# Reshaping a nanobody against a DUF952 domain-containing protein

The target is a DUF952 domain-containing protein from an Acidimicrobiales bacterium: MLLHIISKSDLERAKASGEIAPPSLESEGFVHCSYPDQLLIPANQRFHGRSDLVALVLNPAAIAQPLVVEDSYGSGTSFPHVYGPIPMDAIDRVIDFQPEPDGSFVLPPALRDSSHPDPESS

The starting nanobody, numbered sequentially along the chain: EVQLVESGGGQVETGGSLRLSCQASGSISGILPMAWFRQRPGKEREFVATIRMNDGSTTYGSSVKGRFTISRDNAKSTVYLQMNSLKPEDTAVYYCYAKKSGHNSWGQGTQVTVSS

Modelled complex:
């Protein structure tokens, strides 16, 4: 399950243009994505306190751009990066993504029901 | 399975040009993006250019935009990287990339060295 955090207003802009093309494409060259077990890292680092967000569930097979799992900051954690705009038809689901009262995020229940295998969970 | 073979690397002086080739073979039906990445000495791998094999649309990394051109020959299942106005900073191993549905494939890389 491939995920992307985006504001509701940027999602409306993407609906009008036909593609998801966030500012990171210009500044970093790729779209930031994550898997469910790492979603809260960017959520709490980059989006703390934001109440205007959704999480997009993306179909990787519908993404006709390079999709590369890499560790851009040497943090010890690799994240999926998409090198180009993501077409709107790659969106499988839109999940409301609200912070807790203290501004931090927890994994939404809708993302806990994925049957994602996790060989490192123990 | 998809095999990617790069060629065309070598040594060139600053301001020179090189053309890299990457030919895909094996189970190549359904490859859509092909791309070039590079790894400079002591640096993380970075994106260079990509092309969609069905419509030819392209995207470039900011450090190479205007100097490098990616192109395709679908009949040969091949992509090219024309590198013009080369700088010492372009010295790297250049890797070919292809994506087919849930599968990424990488080439072994070709060395490009730009001397002063």
């Amino acid at each position: 399950m491939l995920l992307h955090i985006i504001s509701k207003s940027d999602l409306e802009r993407a609906k009008a243009s036909g593609e998801i093309a966030p500012p990171s494409l210009e500044s970093e060259g790729f779209v930031h994505c994550s898997y469910p077990d790492q979603l809260l890292i960017p959520a709490n680092q980059r989006f703390h306190g934001r109440s205007d967000l959704v999480a997009l569930v993306l179909n990787p097979a519908a993404i006709a751009q390079p999709l590369v799992v890499e560790d851009s900051y040497g943090s010890g954690t690799s994240f999926p990066h998409v090198y180009g705009p993501i077409p709107m038809d790659a969106i499988d689901r839109v999940i409301d993504f609200q912070p807790e009262p203290d501004g931090s995020f927890v994994l939404p229940p809708a993302l806990r029901d994925s049957s994602h295998p996790d060989p490192e969970s123990s | 399975e998809v095999q990617l073979v790069e060629s065309g690397g070598g040594q060139v002086e600053t301001g020179g040009s090189l053309r890299l080739s990457c030919q895909a073979s094996g189970s190549i039906s359904g490859i859509l993006p092909m791309a070039w990445f590079r790894q400079r000495p002591g640096k993380e791998r970075e994106f260079v250019a990509t092309i969609r094999m069905n419509d030819g649309s392209t995207t470039y990394g900011s450090s190479v935009k205007g100097r490098f051109t990616i192109s395709r020959d679908n009949a040969k299942s091949t992509v090219y990287l024309q590198m013009n106005s080369l700088k010492p900073e372009d010295t790297a191993v250049y890797y070919c990339y292809a994506k087919k549905s849930g599968h990424n494939s990488w080439g072994q890389g070709t060395q490009v060295t730009v001397s002063s």

Every structure and every change in binding here is computed, not measured.

## 1. Leu32Phe

What is the expected affinity change for Leu32Phe? A decrease. The nanobody's Leu32, in CDR1, rests against the target's Ala64, and phenylalanine keeps that contact without adding another. The rigid ring may fit less comfortably, though the contacts alone don't explain the loss. The starting design remains the parent.

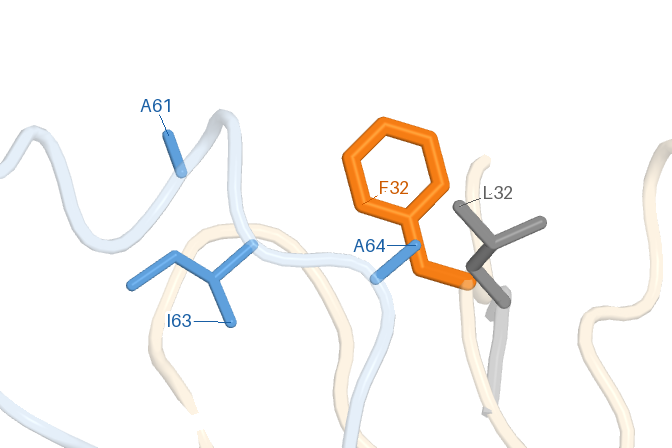
Leu32Phe beside the target's Ala61, Ile63 and Ala64, with the old side chain gray, the new one orange and target residues blue. In every panel, a dashed line is a polar contact in that particular model; some don't hold up in repeat predictions, and the text doesn't count them.

## 2. Leu32Gly

Is Leu32Gly likely to hurt the interaction? Yes, the predicted loss is large, and the candidate finds no reliable binding position. Glycine removes the side chain that covers the target's Ala64 and loosens the backbone. Taken with the phenylalanine result, this suggests a preference for a medium-sized hydrophobic residue.

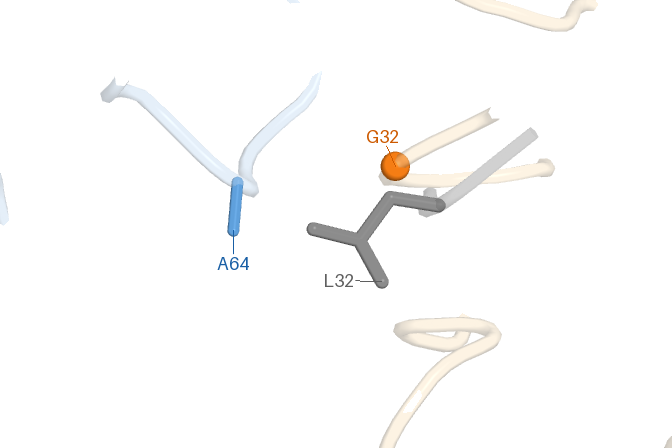
Leu32Gly next to the target's Ala64.

## 3. Thr50Leu

Do the predictions make Thr50Leu worth synthesizing? No, it is predicted to bind far worse. The nanobody's Thr50, in CDR2, lies against the target's Pro66, while the leucine version yields no convincing complex. The space beside the proline ring probably suits a short side chain better than a longer one.

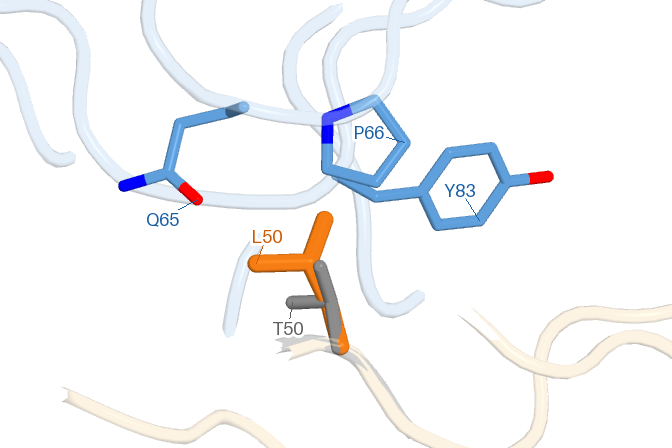
Thr50Leu, laid onto the parent's pose, near the target's Gln65, Pro66 and Tyr83.

## 4. Ala35Glu

How would Ala35Glu change the interaction? It is expected to weaken it greatly. Ala35, in the nanobody's CDR1, only grazes the target's Pro66, and with glutamate the docking becomes uncertain. A light contact need not mean spare room: the swap likely pushes both bulk and charge against a nonpolar ring.

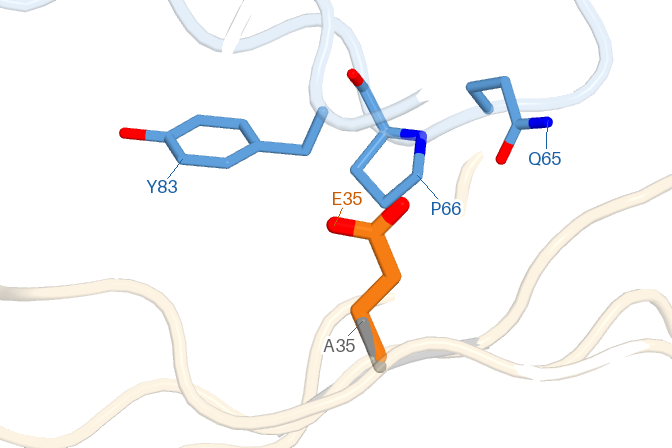
Ala35Glu, superimposed on the parent's pose, near the target's Gln65, Pro66 and Tyr83.

## 5. Pro33Gly + Arg52Ser

What does the prediction say about affinity for Pro33Gly + Arg52Ser? It rises, and this candidate becomes the parent. Before the swaps, Pro33 in CDR1 lies against the target's Ala64, Gln65 and Pro66, and Arg52 in CDR2 against Ala64. Their smaller replacements only brush Ala64, but the nanobody's Leu32 and Ser101 both gain contact with the target's Ala61.

Trimming may let the loops settle closer to the short helix holding Ala61. The swaps arrive together, so neither can take the credit alone.

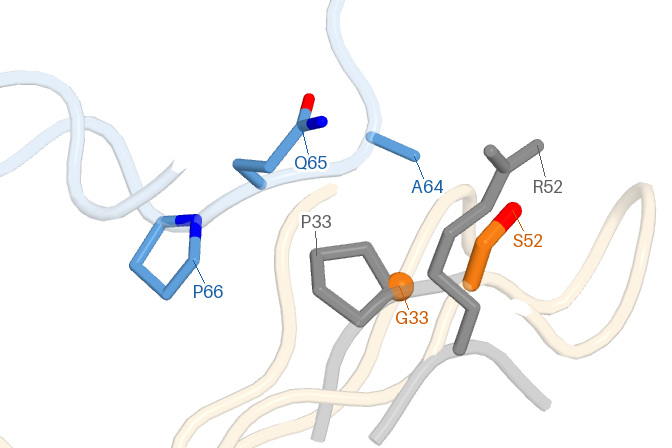
Pro33Gly + Arg52Ser beside the target's Ala64, Gln65 and Pro66.

## 6. Tyr97Ile + Lys99Asn

Is Tyr97Ile + Lys99Asn expected to hurt binding? Yes, badly, and no dependable complex emerges. In the parent's CDR3, Tyr97 sits on the target's Pro66 and hydrogen-bonds to the backbone of Leu67. Lys99 bonds to the backbone of Pro60 and Ile63 while leaning on Ile63 and Leu67. Isoleucine has no hydroxyl and asparagine lacks lysine's reach, so either could be responsible.

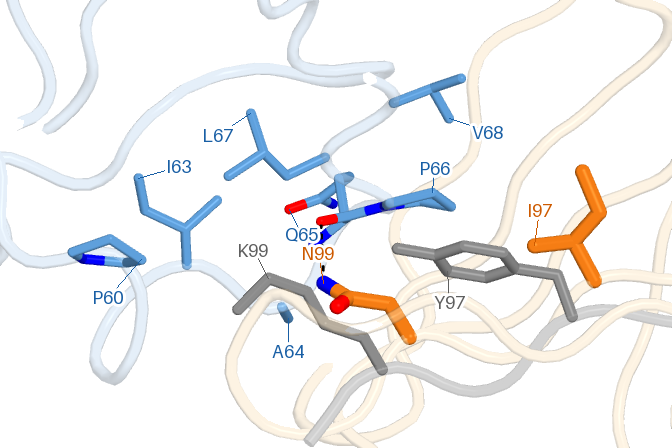
Tyr97Ile + Lys99Asn along the target's Pro60 and Ile63 through Val68.

## 7. Leu32Phe

Is Leu32Phe worth making in the current parent? No, predicted binding is far worse. Leucine now touches the target's Ala61 and Ala64, and phenylalanine adds Ile63 and Ser122. Elsewhere, the nanobody's Ala35 gains contact with the target's Pro66, but Ser101 loses Ala61. The ring seems to shift the neighboring loops, and touching more residues does not make a better fit.

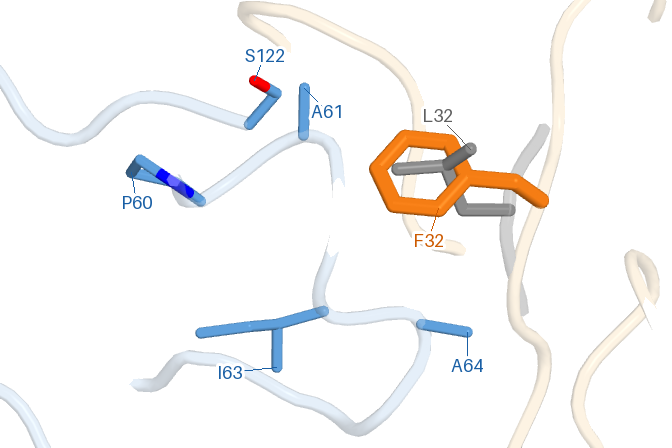
Leu32Phe among the target's Pro60, Ala61, Ile63, Ala64 and Ser122.

## 8. Tyr97Ile

What would Tyr97Ile alone do to the interaction? It would weaken it sharply, by prediction, leaving no trustworthy binding position. So this swap is damaging even with Lys99 intact. Isoleucine is hydrophobic, but it offers neither a flat ring for the target's Pro66 nor a side-chain hydrogen bond for the Leu67 backbone, and either loss could matter.

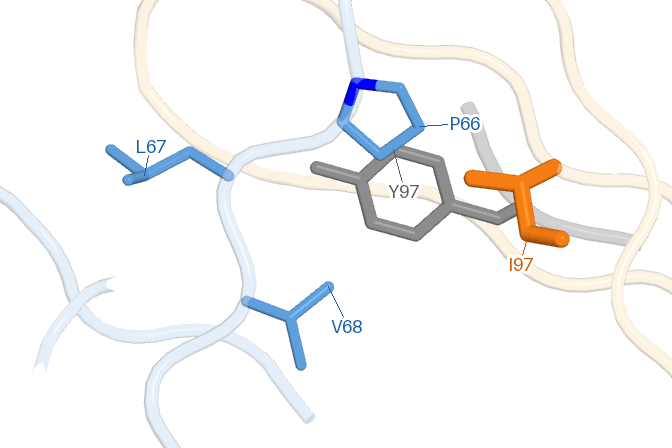
Tyr97Ile beside the target's Pro66, Leu67 and Val68.

## 9. Lys99Gln

What affinity change is expected from Lys99Gln? A decrease. Glutamine touches the target's Ala64 and hydrogen-bonds to the Leu67 backbone, but gives up lysine's bonds to Pro60 and Ile63. The nanobody's Asn104 also loses its own bond to Leu67. Lysine's long chain and charged tip appear better suited to reaching those backbone carbonyls.

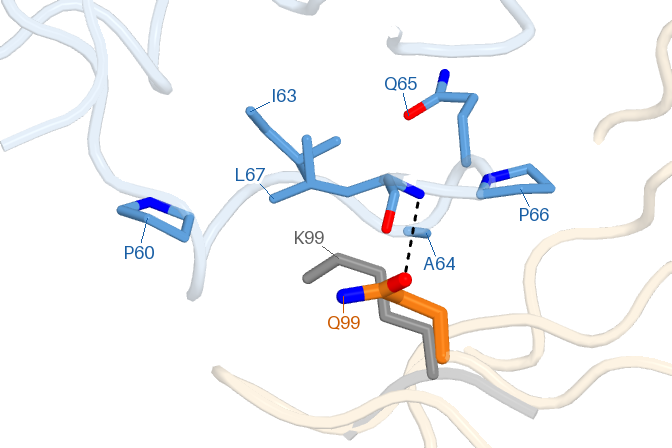
Lys99Gln near the target's Pro60, Ile63, Ala64 and Leu67.

## 10. Thr59Lys

Is Thr59Lys likely to harm the interaction? No, predicted binding stays about the same, and the parent is kept. The nanobody's Thr59, in CDR2, skims the target's Gly84 and Pro85, whereas lysine lies against Leu25 and Gly84. There seems to be room for a longer side chain, though a flexible, charged one may gain little on this nonpolar patch.

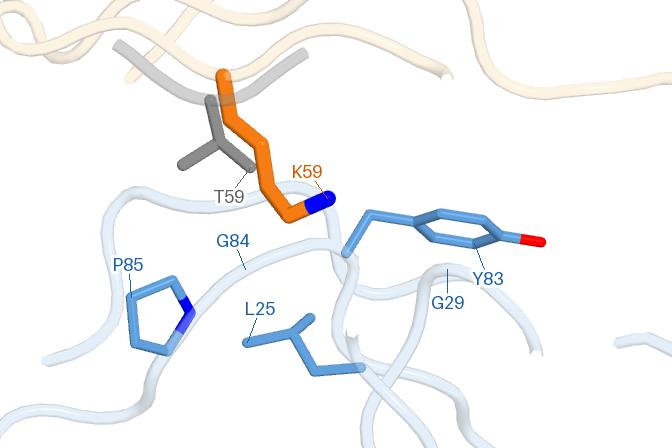
Thr59Lys near the target's Leu25, Tyr83, Gly84 and Pro85.

## 11. Ser52Leu + Tyr97Met

Would Ser52Leu + Tyr97Met be worth synthesizing? No, it is predicted to bind much worse, with no clear docking arrangement. Leucine adds bulk where the nanobody's Ser52 just reaches the target's Ala64. Methionine removes the tyrosine's ring from Pro66 and its bond to Leu67. Losing Tyr97 is a plausible cause given candidate 8, but the leucine is never tested alone.

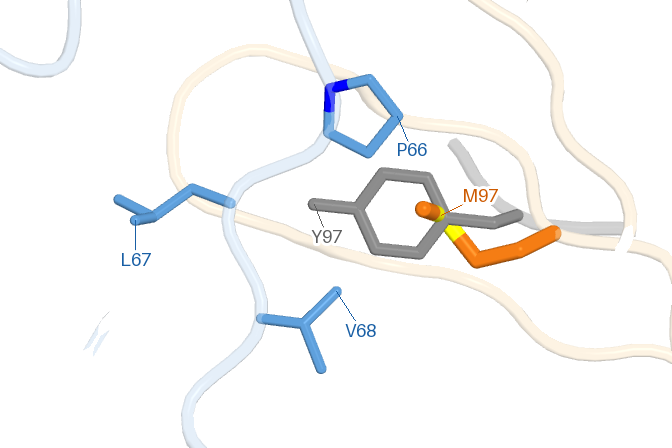
The Tyr97Met swap beside the target's Pro66, Leu67 and Val68.

## 12. Gly33Phe

How would Gly33Phe affect the interaction? The prediction is a severe weakening, with no credible complex. The nanobody's Gly33 makes only glancing contact with the target's Ala64. The original proline fits here, but a phenyl ring is much larger and would likely crowd the loop running from Ala64 to Pro66.

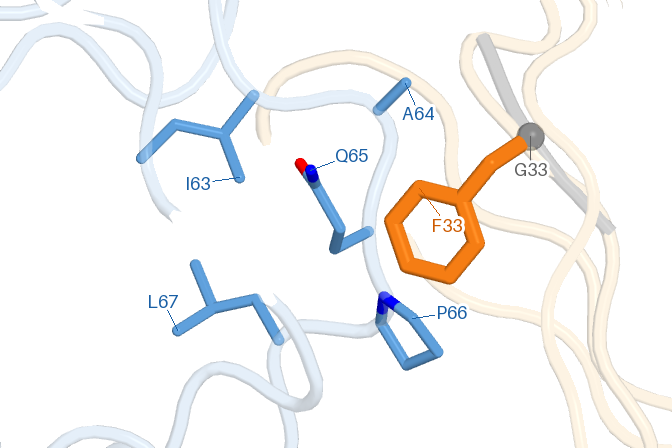
Gly33Phe, laid onto the parent's pose, against the target's Ile63 through Leu67.

## 13. Tyr97Phe + Asn104Val

What is the computed affinity change for Tyr97Phe + Asn104Val? A large decrease, and the binding position becomes uncertain. Both original CDR3 residues hydrogen-bond to the backbone of the target's Leu67, and neither new side chain can. Keeping an aromatic ring at position 97 does not save this pair. That suggests the polar contacts to the strand matter, without separating the two.

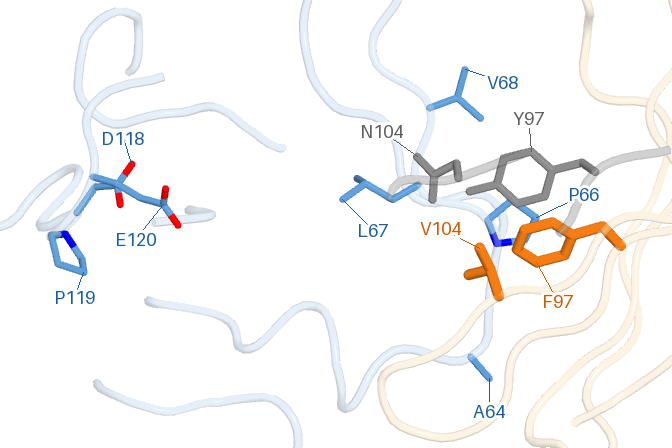
Tyr97Phe + Asn104Val near the target's Pro66, Leu67, Val68 and Asp118 through Glu120.

## 14. Gly33Glu + Thr59Ile

Is Gly33Glu + Thr59Ile expected to hurt binding? Yes, greatly, and the candidate does not dock convincingly. In the parent, Gly33 is in faint contact with the target's Ala64, and Thr59 with Gly84 and Pro85. Glutamate is the likelier culprit, since position 33 has already rejected bulk and position 59 has tolerated lysine, but this pair cannot prove it.

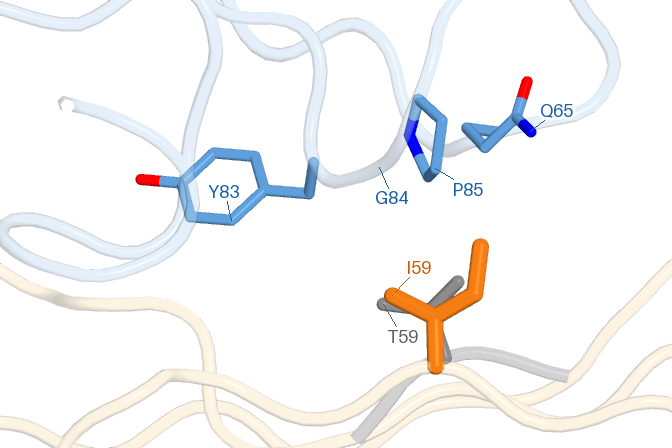
The Thr59Ile swap near the target's Gln65, Tyr83, Gly84 and Pro85.

## 15. Ser101Trp

Is Ser101Trp worth making? No, its predicted binding is far weaker. The nanobody's Ser101, in CDR3, sits against the target's Ala61. Tryptophan keeps that contact and also reaches Pro119 near the target's C-terminus. The contacts don't account for the drop, though so large a ring may strain the loop.

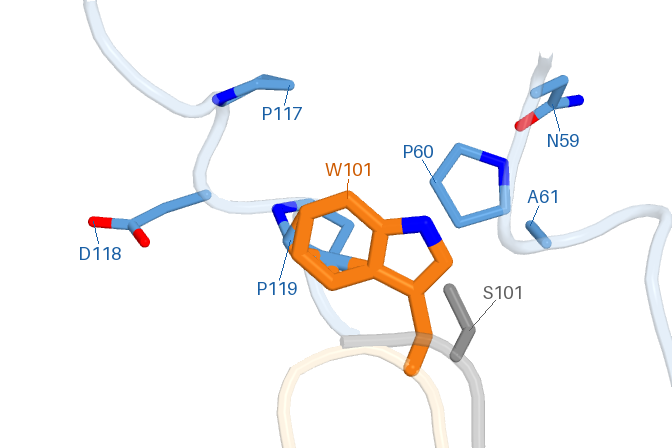
Ser101Trp between the target's Asn59 through Ala61 and Pro117 through Pro119.

## 16. Leu32Tyr + Gly33Ser

How would Leu32Tyr + Gly33Ser change the interaction? It is predicted to weaken it substantially, with no well-defined complex. Tyrosine replaces the leucine covering the target's Ala61 and Ala64, while serine adds a side chain beside Ala64. The result echoes both phenylalanine candidates at position 32, although the serine may contribute too.

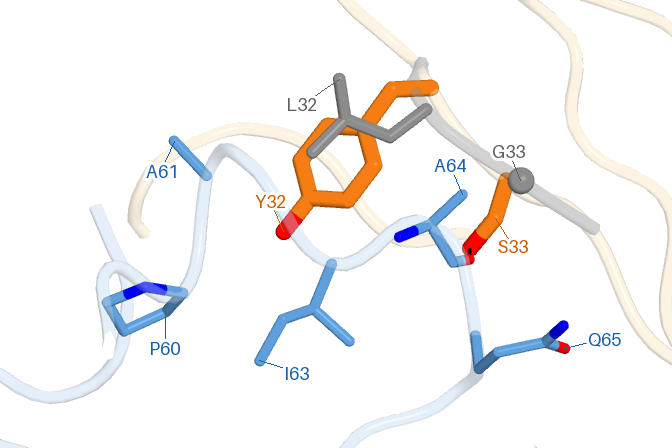
Leu32Tyr + Gly33Ser near the target's Pro60, Ala61, Ile63, Ala64 and Gln65.

## 17. Gly102Tyr

What affinity change is expected from Gly102Tyr? An increase, making this candidate the new parent. The nanobody's Gly102, in CDR3, has no consistent contact with the target, whereas tyrosine settles against Pro60. Aromatic rings pair well with proline, and this one probably adds buried surface without displacing an existing contact.

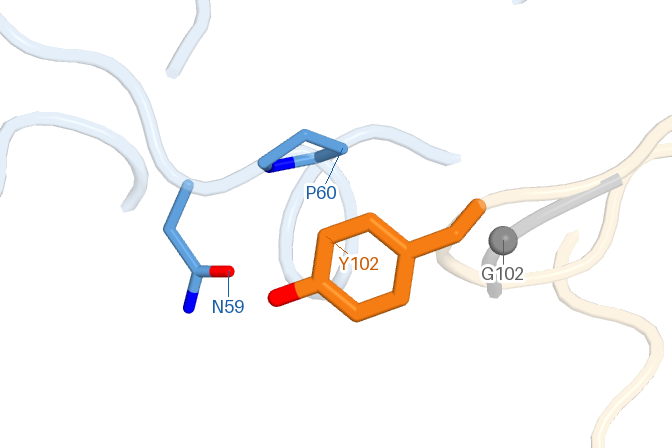
Gly102Tyr beside the target's Asn59 and Pro60.

## 18. Thr59Trp

Is Thr59Trp likely to hurt the interaction? No, it is predicted to help, and the swap is carried forward. Threonine only brushes the target's Tyr83, Gly84 and Pro85, while tryptophan makes solid contact with Leu25, Gly84 and Pro85. Lysine also reaches Leu25 yet brings no gain, so the advantage likely comes from a broad, rigid ring covering the nonpolar patch.

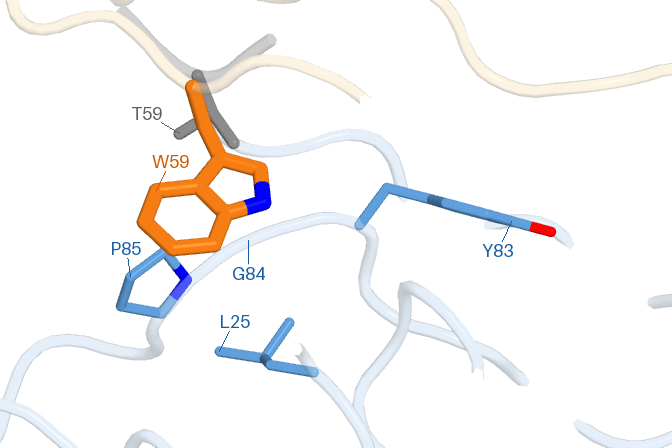
Thr59Trp against the target's Leu25, Tyr83, Gly84 and Pro85.

## 19. Ser52Glu + Ser101Gly

Going by predicted affinity, is Ser52Glu + Ser101Gly worth synthesizing? No, it is expected to bind worse, so the parent stands. Glutamate presses more firmly on the target's Ala64 than serine does, while glycine trades Ser101's contact with Ala61 for a light touch on Pro60 and Ala61.

The nanobody's Tyr102 gains a hydrogen bond to the target's Asn59 and a contact with Ala61, but Leu32 loses Ala61. A charge beside nonpolar Ala64 or a looser CDR3 could each outweigh those gains.

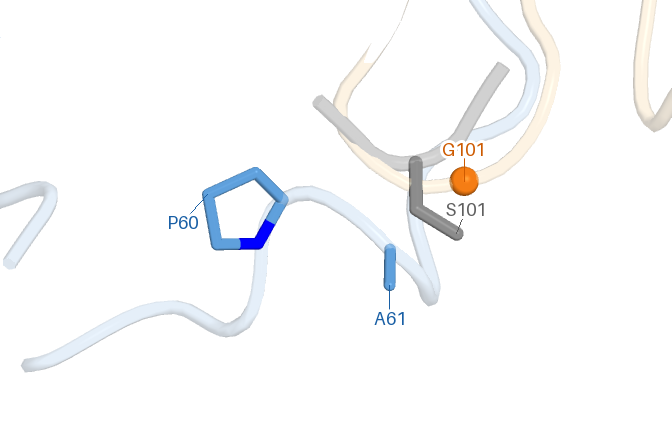
The Ser101Gly swap beside the target's Pro60 and Ala61.

## What this target wants from a binder

The best design is candidate 18, which carries Pro33Gly + Arg52Ser + Thr59Trp + Gly102Tyr. It is predicted to bind far better than the starting nanobody, with a confidently modelled interface.

Its sequence is: EVQLVESGGGQVETGGSLRLSCQASGSISGILGMAWFRQRPGKEREFVATISMNDGSTWYGSSVKGRFTISRDNAKSTVYLQMNSLKPEDTAVYYCYAKKSYHNSWGQGTQVTVSS

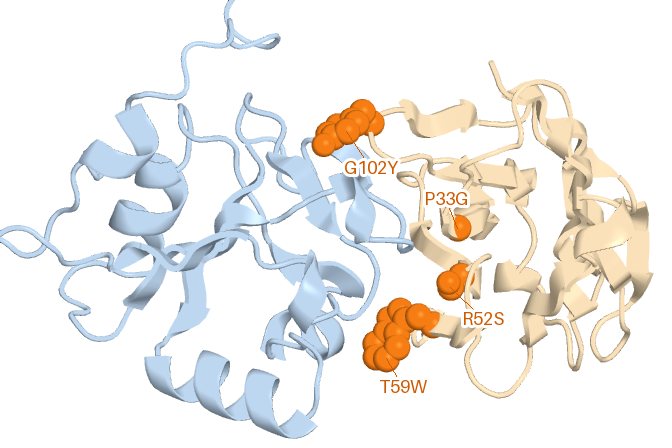
The final complex, with the target pale blue, the nanobody pale orange and side chains that differ from the start as orange spheres.

The predictions favor a binder that follows the target from Pro60 to Val68 and hydrogen-bonds to its backbone. The nanobody's Tyr97 and Asn104 bond to Leu67, while the long, positively charged Lys99 reaches Pro60 and Ile63. Around them, Tyr97 and the compact Thr50 meet Pro66. The framework aromatics Phe37, Phe47 and Trp106 together cover Pro66, Val68 and Tyr83, though no candidate tests them.

Near the target's Ala61 and Ala64, the predictions favor modest side chains: leucine at nanobody position 32, serine at 101, and glycine at 33 paired with serine at 52. Large rings pay off at two lightly used spots, with Tyr102 on the target's Pro60 and Trp59 across Leu25, Gly84 and Pro85.

The swaps to avoid, by these predictions, are aromatic rings at nanobody positions 32, 33 and 101, glycine at 32, glutamate at 35, leucine at 50, and any that give up the hydrogen bonds to the target's backbone.